Scientist: The binder covers a face of a DUF4279 domain-containing protein from Alphaproteobacteria, made of strands and loops that mix aromatic side chains with arginines. We start from a 65-residue minibinder.

The target sequence: MVALRIFGDPLDPDEITQRLGIEPTGWARKGDTRRTASGRDVVAWSGSWRLDAGIPGDLNTQIGALLTRLPSDPSLWRELSHRYQCDVFCGLFLREGNEGTELQPQILSMLGERGLPLGLDIYGLAD

The starting binder: DVLFYDVNIEDEEDQDEAEEIVDELLEEGEKLGLNLEEKREYYAAIKRRLRERFRDKPLFVDIRP

Co-folded model of the target and the binder:
């Protein structure tokens, strides 16, 4: 699972959508409430804007597809990262006991040009 | 206050439950008057609670002060 994430207490999701030119997969304003299926109300503890890669594939395919849909202007990303917490998040659930992958130089360049850190959350096999 | 809050799990019912657990624990934590380091430990405990509850499922939790 690969996603661009932007978080901040003052975050306005509509501003992020307008600046990036793309609709998010999910968003919240801090303090937004929603009712869960069980009937409990929960609150958004921070503002957020998330865009999933939305396709299957290895990390290169997913990160590449995600970043290609987004502006490349470094000053835009520098401004966003100054005001908010921004990253490209990669969640991996291992199906084998020992797996590996390579991030291609072009993918690393796309992340570096935007000043976006790569966050990895890797789950091993349960047994 | 929580400055960074993200909980994601694929199943909508699991997502609701995960958010309910986090919301309750964050409300409880606000009552404790925690300093920054104590908040980091408290939030780490929330993450462990969620990973135990959903241990067989891809769950991505990021909660930072």
């Amino acid at each position: 699972m690969v996603a661009l994430r932007i978080f901040g207490d003052p975050l306005d999701p509509d501003e992020i959508t307008q600046r990036l030119g793309i609709e998010p997969t999910g968003w919240a304003r801090k303090g937004d409430t929603r009712r869960t299926a069980s009937g409990r109300d929960v609150v958004a503890w921070s503002g957020s804007w998330r865009l999933d890669a939305g396709i299957p594939g290895d990390l290169n395919t997913q990160i590449g597809a995600l970043l290609t849909r987004l502006p490349s202007d470094p000053s835009l990303w520098r401004e966003l990262s100054h005001r908010y917490q921004c990253d490209v998040f990669c969640g991996l659930f291992l199906r084998e006991g020992n797996e590996g992958t390579e991030l291609q130089p072009q993918i690393l360049s796309m992340l570096g040009e935007r000043g976006l850190p790569l966050g990895l959350d890797i789950y091993g096999l349960a047994d | 206050d929580v400055l960074f809050y993200d909980v994601n799990i694929e199943d909508e019912e699991d997502q609701d439950e995960a958010e309910e657990i986090v919301d309750e624990l964050l409300e409880e934590g606000e009552k404790l008057g925690l300093n920054l380091e104590e908040k980091r430990e408290y939030y780490a405990a929330i993450k462990r609670r969620l990973r135990e509850r959903f241990r067989d499922k891809p769950l991505f939790v990021d909660i930072r002060p």

Colleague: None of these binders has been made or assayed; structures and outcomes alike are computed. Each step is compared with the reference, the best design so far.

Scientist: Is p.Asp16Tyr bad news for binding?

Colleague: Yes, very bad news in the prediction, so we drop it. In the binder's first helix, Asp16 forms a salt bridge with target Arg34, touches Thr36 and hydrogen-bonds to the Ala37 backbone. Tyrosine yields no reliable docking, probably because a bulky, neutral ring cannot fill that polar role.

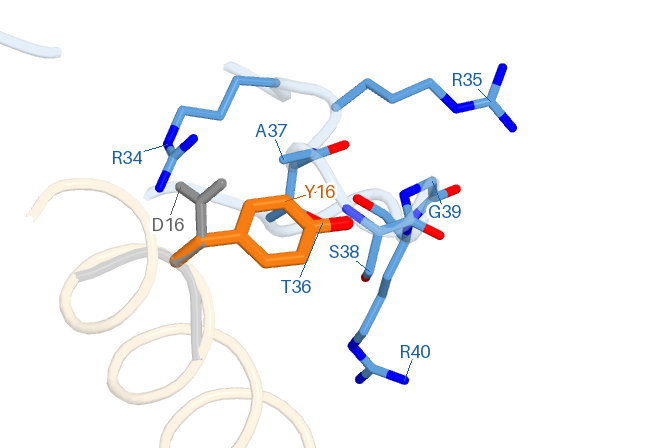
The p.Asp16Tyr variant laid onto the reference pose near target Arg34, Thr36 and Ala37, with the old side chain gray, the new one orange and target residues blue. Here and below, any dashes link polar atoms that lie close in one sampled model; the text counts only contacts that most of the models share.

Scientist: Would p.Phe60Leu disrupt binding?

Colleague: No, predicted binding looks undisturbed. On the binder's second strand, Phe60 lies against target Met1, Phe89, Gly91, Asp121 and Tyr123. Leucine keeps only Met1 and Phe89, but a new salt bridge from binder Lys47 to target Asp121 may compensate. Phe60 stays.

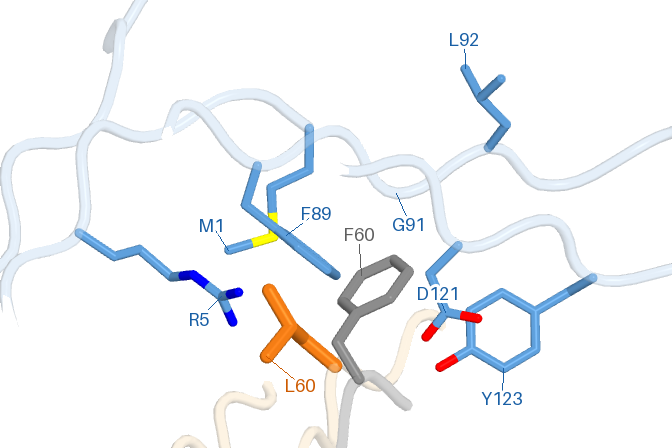
The p.Phe60Leu site beside target Met1, Phe89 and Tyr123.

Scientist: Does p.Tyr5Arg leave the target bound more firmly than the reference does?

Colleague: No, far less firmly in the model, so Tyr5 stays. From the binder's first strand it rests against target Trp45 and makes a backbone hydrogen bond to Ser46. Arginine gives no trustworthy complex, suggesting that the aromatic pairing matters.

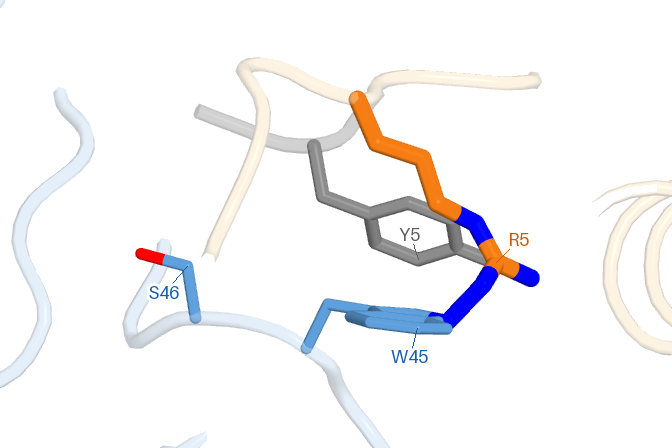
The p.Tyr5Arg site beside target Trp45 and Ser46.

Scientist: Does binding get worse or better with p.Asp23Pro?

Colleague: Much worse, the prediction says, and we discard it. Binder Asp23 pairs with target Arg40, touches Val42, and hydrogen-bonds to Trp45 and the Val43 backbone. With proline, no convincing arrangement emerges. Its side chain cannot make those bonds and may also distort the first helix.

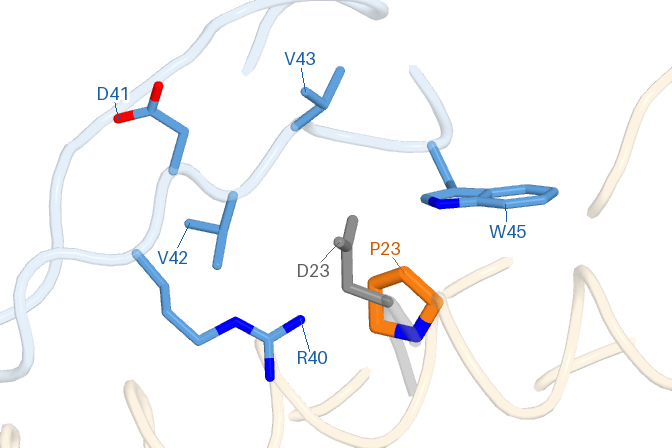
The p.Asp23Pro site near target Arg40, Val42, Val43 and Trp45.

Scientist: Say we engineered p.Glu19Asp into the binder. Gain, loss, or no real change?

Colleague: No real change is expected. The shorter acid in the first helix still pairs with target Arg34 and now touches Val42, while binder Val2 leaves target Trp45. Either acid seems to serve, and we keep Glu19.

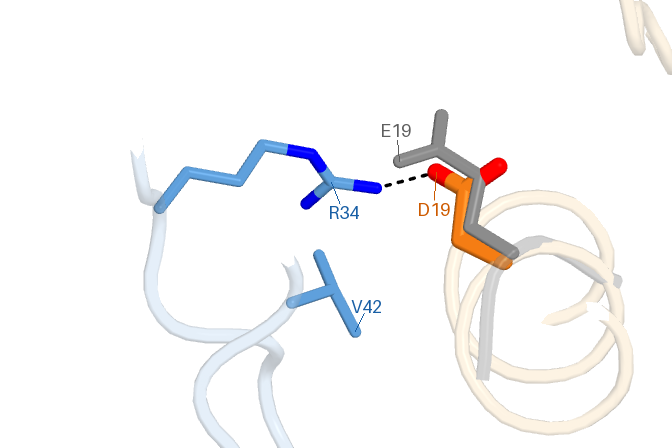
The p.Glu19Asp site beside target Arg34 and Val42.

Scientist: Claim: p.Asn8Arg makes a better binder than the reference. Agree or disagree?

Colleague: Agree, it is predicted to bind better and becomes the reference. On the binder's first strand, Asn8 only grazes target Met1 and Arg50. Arginine lies against both and forms a salt bridge with Asp52, and binder Leu3 gains a backbone hydrogen bond to target Ser46. These gains apparently outweigh the like charges of target Arg5 and Arg50.

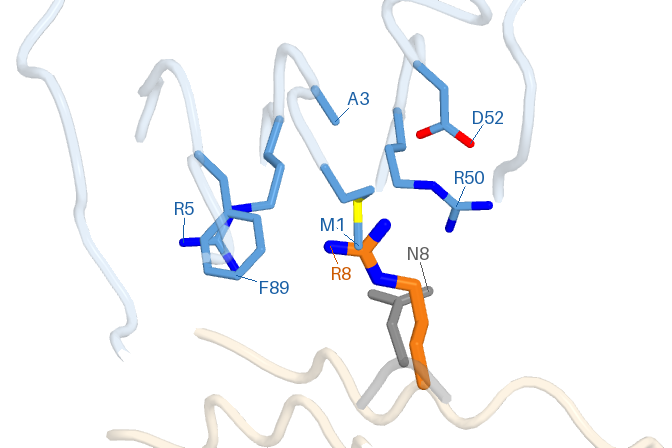
The p.Asn8Arg site among target Met1, Arg5, Arg50 and Asp52.

Scientist: Is p.Arg55Lys bad news?

Colleague: No, neither good nor bad in the model. Arg55, in a binder loop, just brushes target Ala126, and lysine makes no lasting contact. There is probably little to lose here, and Arg55 stays.

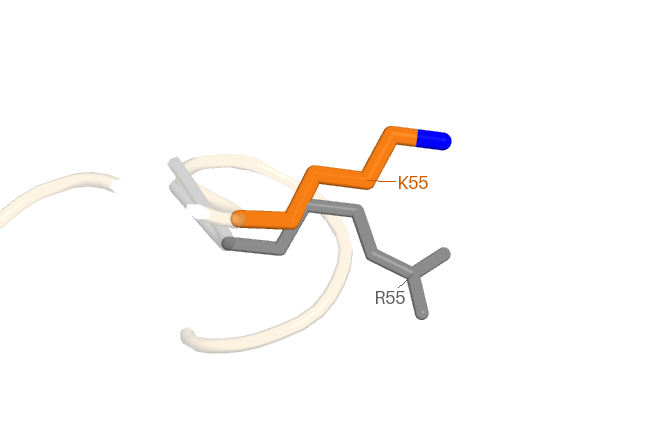
The p.Arg55Lys site, with no target residue close enough to draw.

Scientist: Would p.Asp16Ser/p.Leu26Phe disrupt binding?

Colleague: Yes, predicted binding weakens, so neither is kept. Binder Ser16 retains the hydrogen bond to target Ala37 but loses Arg34 and Thr36. Further along the helix, Phe26 meets target Trp45 as leucine does. The missing salt bridge is a plausible cause, though the mutations are not separated.

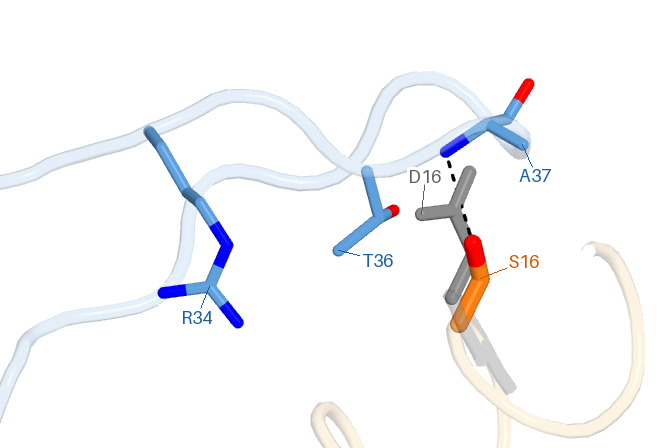
The p.Asp16Ser site beside target Arg34, Thr36 and Ala37.

Scientist: Does p.Glu24His leave the target bound more firmly?

Colleague: No, about as firmly by prediction, so Glu24 stays. This acid in the binder's first helix pairs with target Arg40, whereas histidine makes no stable contact. Binder Asp23 also loses its bridge to Arg40, so those charge pairs look dispensable.

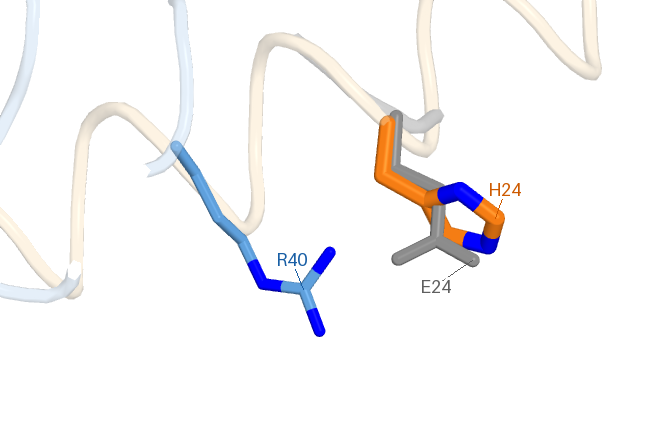
The p.Glu24His site beside target Arg40.

Scientist: Does binding get worse or better with p.Asp16Gln/p.Glu19Phe?

Colleague: Far worse, as computed, and both are dropped. Binder Asp16 and Glu19 each pair with target Arg34, and the variant finds no dependable placement. Leaving that arginine without its acidic partners is a likely reason, although neither mutation can be blamed alone.

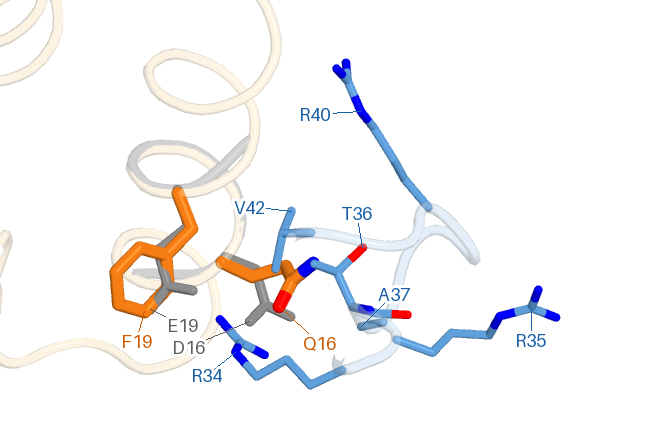
The p.Asp16Gln/p.Glu19Phe variant laid onto the reference pose near target Arg34, Thr36 and Val42.

Scientist: Say we introduced p.Asp23Asn. Gain, loss, or no real change?

Colleague: A predicted gain, and it becomes the reference. Asparagine gives up the salt bridge to target Arg40 but keeps the Val42 contact and the hydrogen bonds to Val43 and Trp45. Binder Tyr5 gains contacts with target Ala44 and Ser46, while binder Arg8 loses target Asp52. An amide can donate as well as accept hydrogen bonds, which may suit the Val43 backbone better.

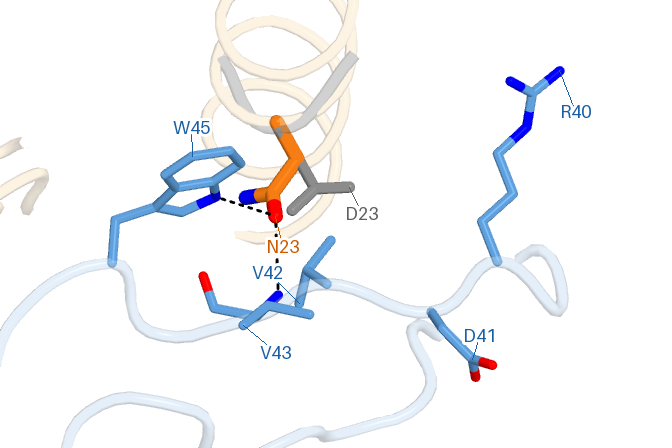
The p.Asp23Asn site near target Arg40, Val42, Val43 and Trp45.

Scientist: Claim: p.Phe4Trp/p.Pro58Lys makes a better binder. Agree or disagree?

Colleague: Agree, modelled binding improves, and both enter the reference. On the binder's first strand, Phe4 touches target Phe7 and Gln85, and the larger tryptophan also reaches Arg5 and Asp87. In the binder loop, Lys58 meets target Phe93, where proline has no persistent contact in the preceding reference. Either could contribute.

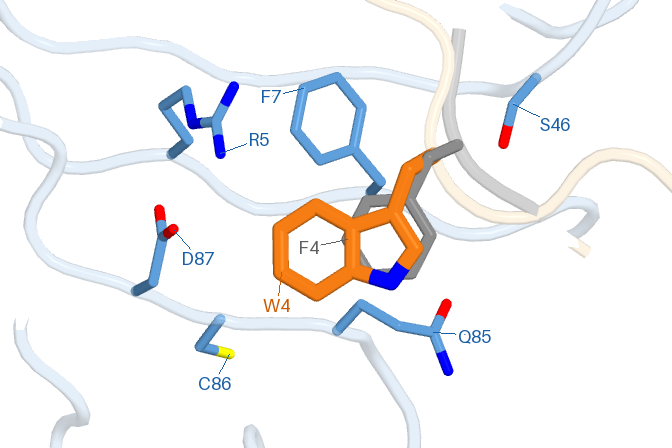
The p.Phe4Trp site among target Arg5, Phe7, Gln85 and Asp87.

Scientist: Is p.Tyr5Thr bad news?

Colleague: Yes, predicted binding falls, so Tyr5 stays. Its ring lies against target Ala44 and Trp45, whereas threonine only skims Phe7, Trp45 and Ser46. Binder Val2, Asn23 and Glu27 also lose contacts with Trp45. Together with the arginine result, this suggests the ring helps organize that patch.

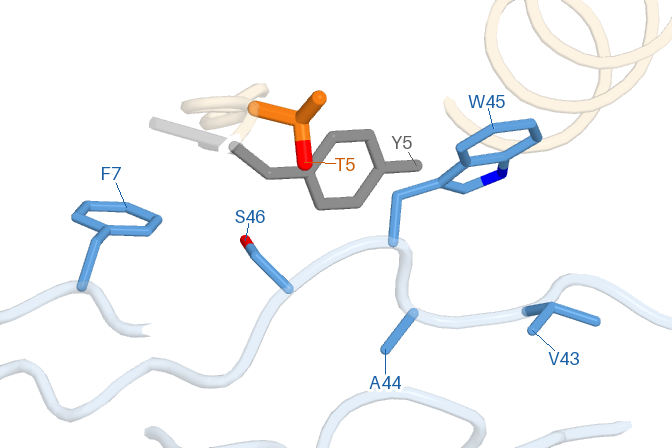
The p.Tyr5Thr site near target Ala44, Trp45 and Ser46.

Scientist: Would p.Val2Asp/p.Trp4Phe disrupt binding?

Colleague: Yes, binding is expected to weaken, and we keep neither. Near the binder's N-terminus, Val2 touches target Trp45. Aspartate instead hydrogen-bonds to the backbone of target Asp9, bringing like charges together. Binder Phe4 also loses tryptophan's contact with target Asp87. Either change could be costly.

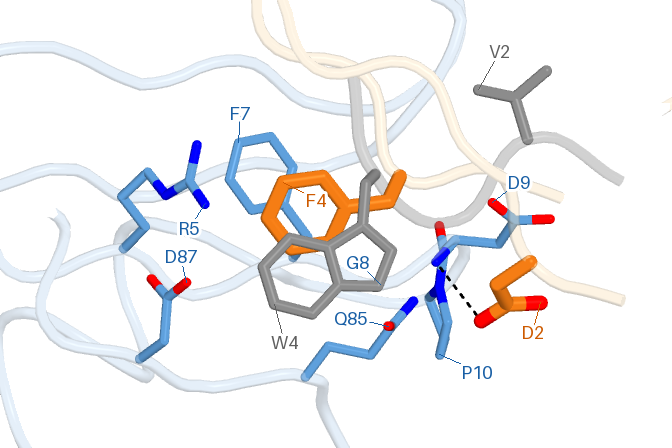
The p.Val2Asp/p.Trp4Phe sites near target Phe7, Asp9 and Asp87.

Scientist: Does p.Glu27Leu leave the target bound more firmly?

Colleague: No, just as firmly in the model, so Glu27 stays. Both side chains reach from the binder's first helix to target Trp45, so the contact probably depends on their carbon atoms more than on charge.

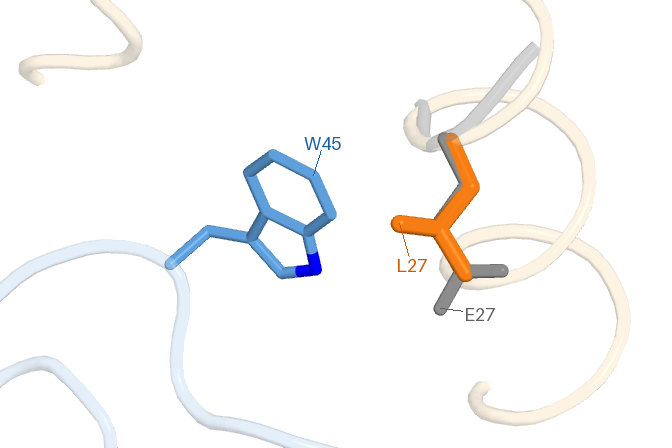
The p.Glu27Leu site beside target Trp45.

Scientist: Does binding get worse or better with p.Val2Ser/p.Leu3Ile?

Colleague: Worse, by prediction, so both are dropped. Binder Ser2 leaves target Trp45 and only brushes Asp9. Binder Ile3 keeps the backbone bond to target Ser46 but trades Gln85 for Trp45. As with Asp2, binder Tyr5 loses target Ala44. A nonpolar position 2 may help, but it never changes alone.

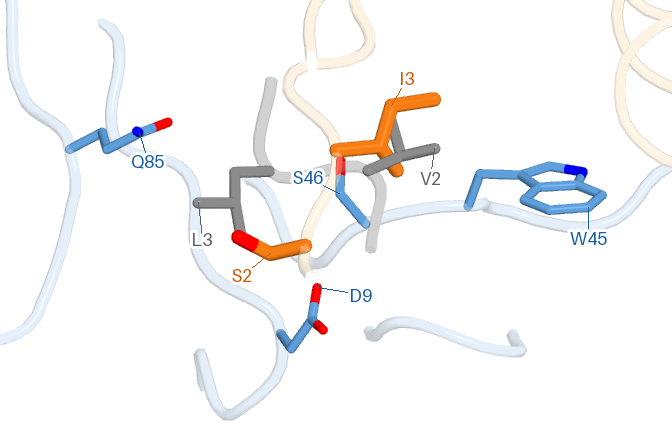
The p.Val2Ser/p.Leu3Ile sites near target Asp9, Trp45, Ser46 and Gln85.

Scientist: Say we introduced p.Lys58Gly. Gain, loss, or no real change?

Colleague: No real change is predicted, and Lys58 stays. Glycine removes this binder loop's side-chain contact with target Phe93 at no evident cost. That points indirectly to Trp4 as the main source of their earlier joint gain.

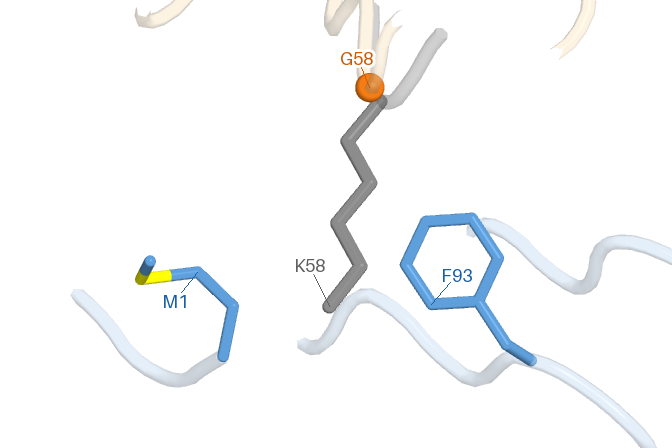
The p.Lys58Gly site near target Met1 and Phe93.

Scientist: Claim: p.Arg8Gly makes a better binder. Agree or disagree?

Colleague: Disagree; it is predicted to bind worse, so Arg8 stays. This binder arginine lies against target Arg50, while glycine has no sustained contact. Since asparagine also does worse, a long side chain seems worth the nearby positive charges. Glycine may also loosen the strand.

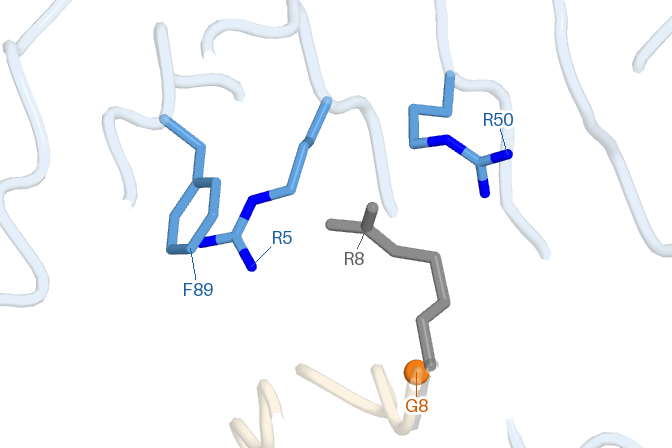
The p.Arg8Gly site near target Arg5, Arg50 and Phe89.

Scientist: Which design is best overall?

Colleague: The one carrying p.Phe4Trp/p.Asn8Arg/p.Asp23Asn/p.Pro58Lys. It is predicted to bind far better than the start, with a confidently modelled interface.

Its sequence: DVLWYDVRIEDEEDQDEAEEIVNELLEEGEKLGLNLEEKREYYAAIKRRLRERFRDKKLFVDIRP

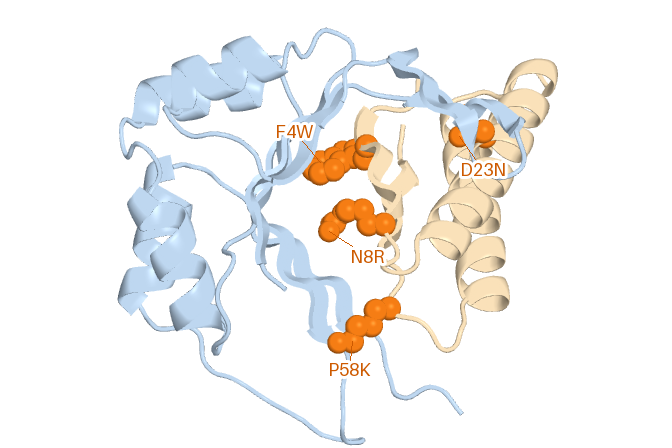
The whole final complex, with the target pale blue, the binder pale orange and the side chains that differ from the start as orange spheres.

Scientist: What does this target want from a binder?

Colleague: The predictions favor surrounding target Trp45, with an aromatic tyrosine at binder position 5, a hydrogen-bonding asparagine at 23 and probably a nonpolar residue at 2. They favor acids at binder 16 and 19 facing target Arg34, a long arginine at 8 against target Arg50, and probably tryptophan at 4 over target Arg5 and Phe7. Binder 60 covers target Met1 and Phe89 with either phenylalanine or leucine, while 24, 27, 55 and 58 tolerate the substitutions tried.

The predictions argue against replacing binder Asp16 or Tyr5, putting proline at 23 or glycine at 8, and assuming that every salt bridge helps.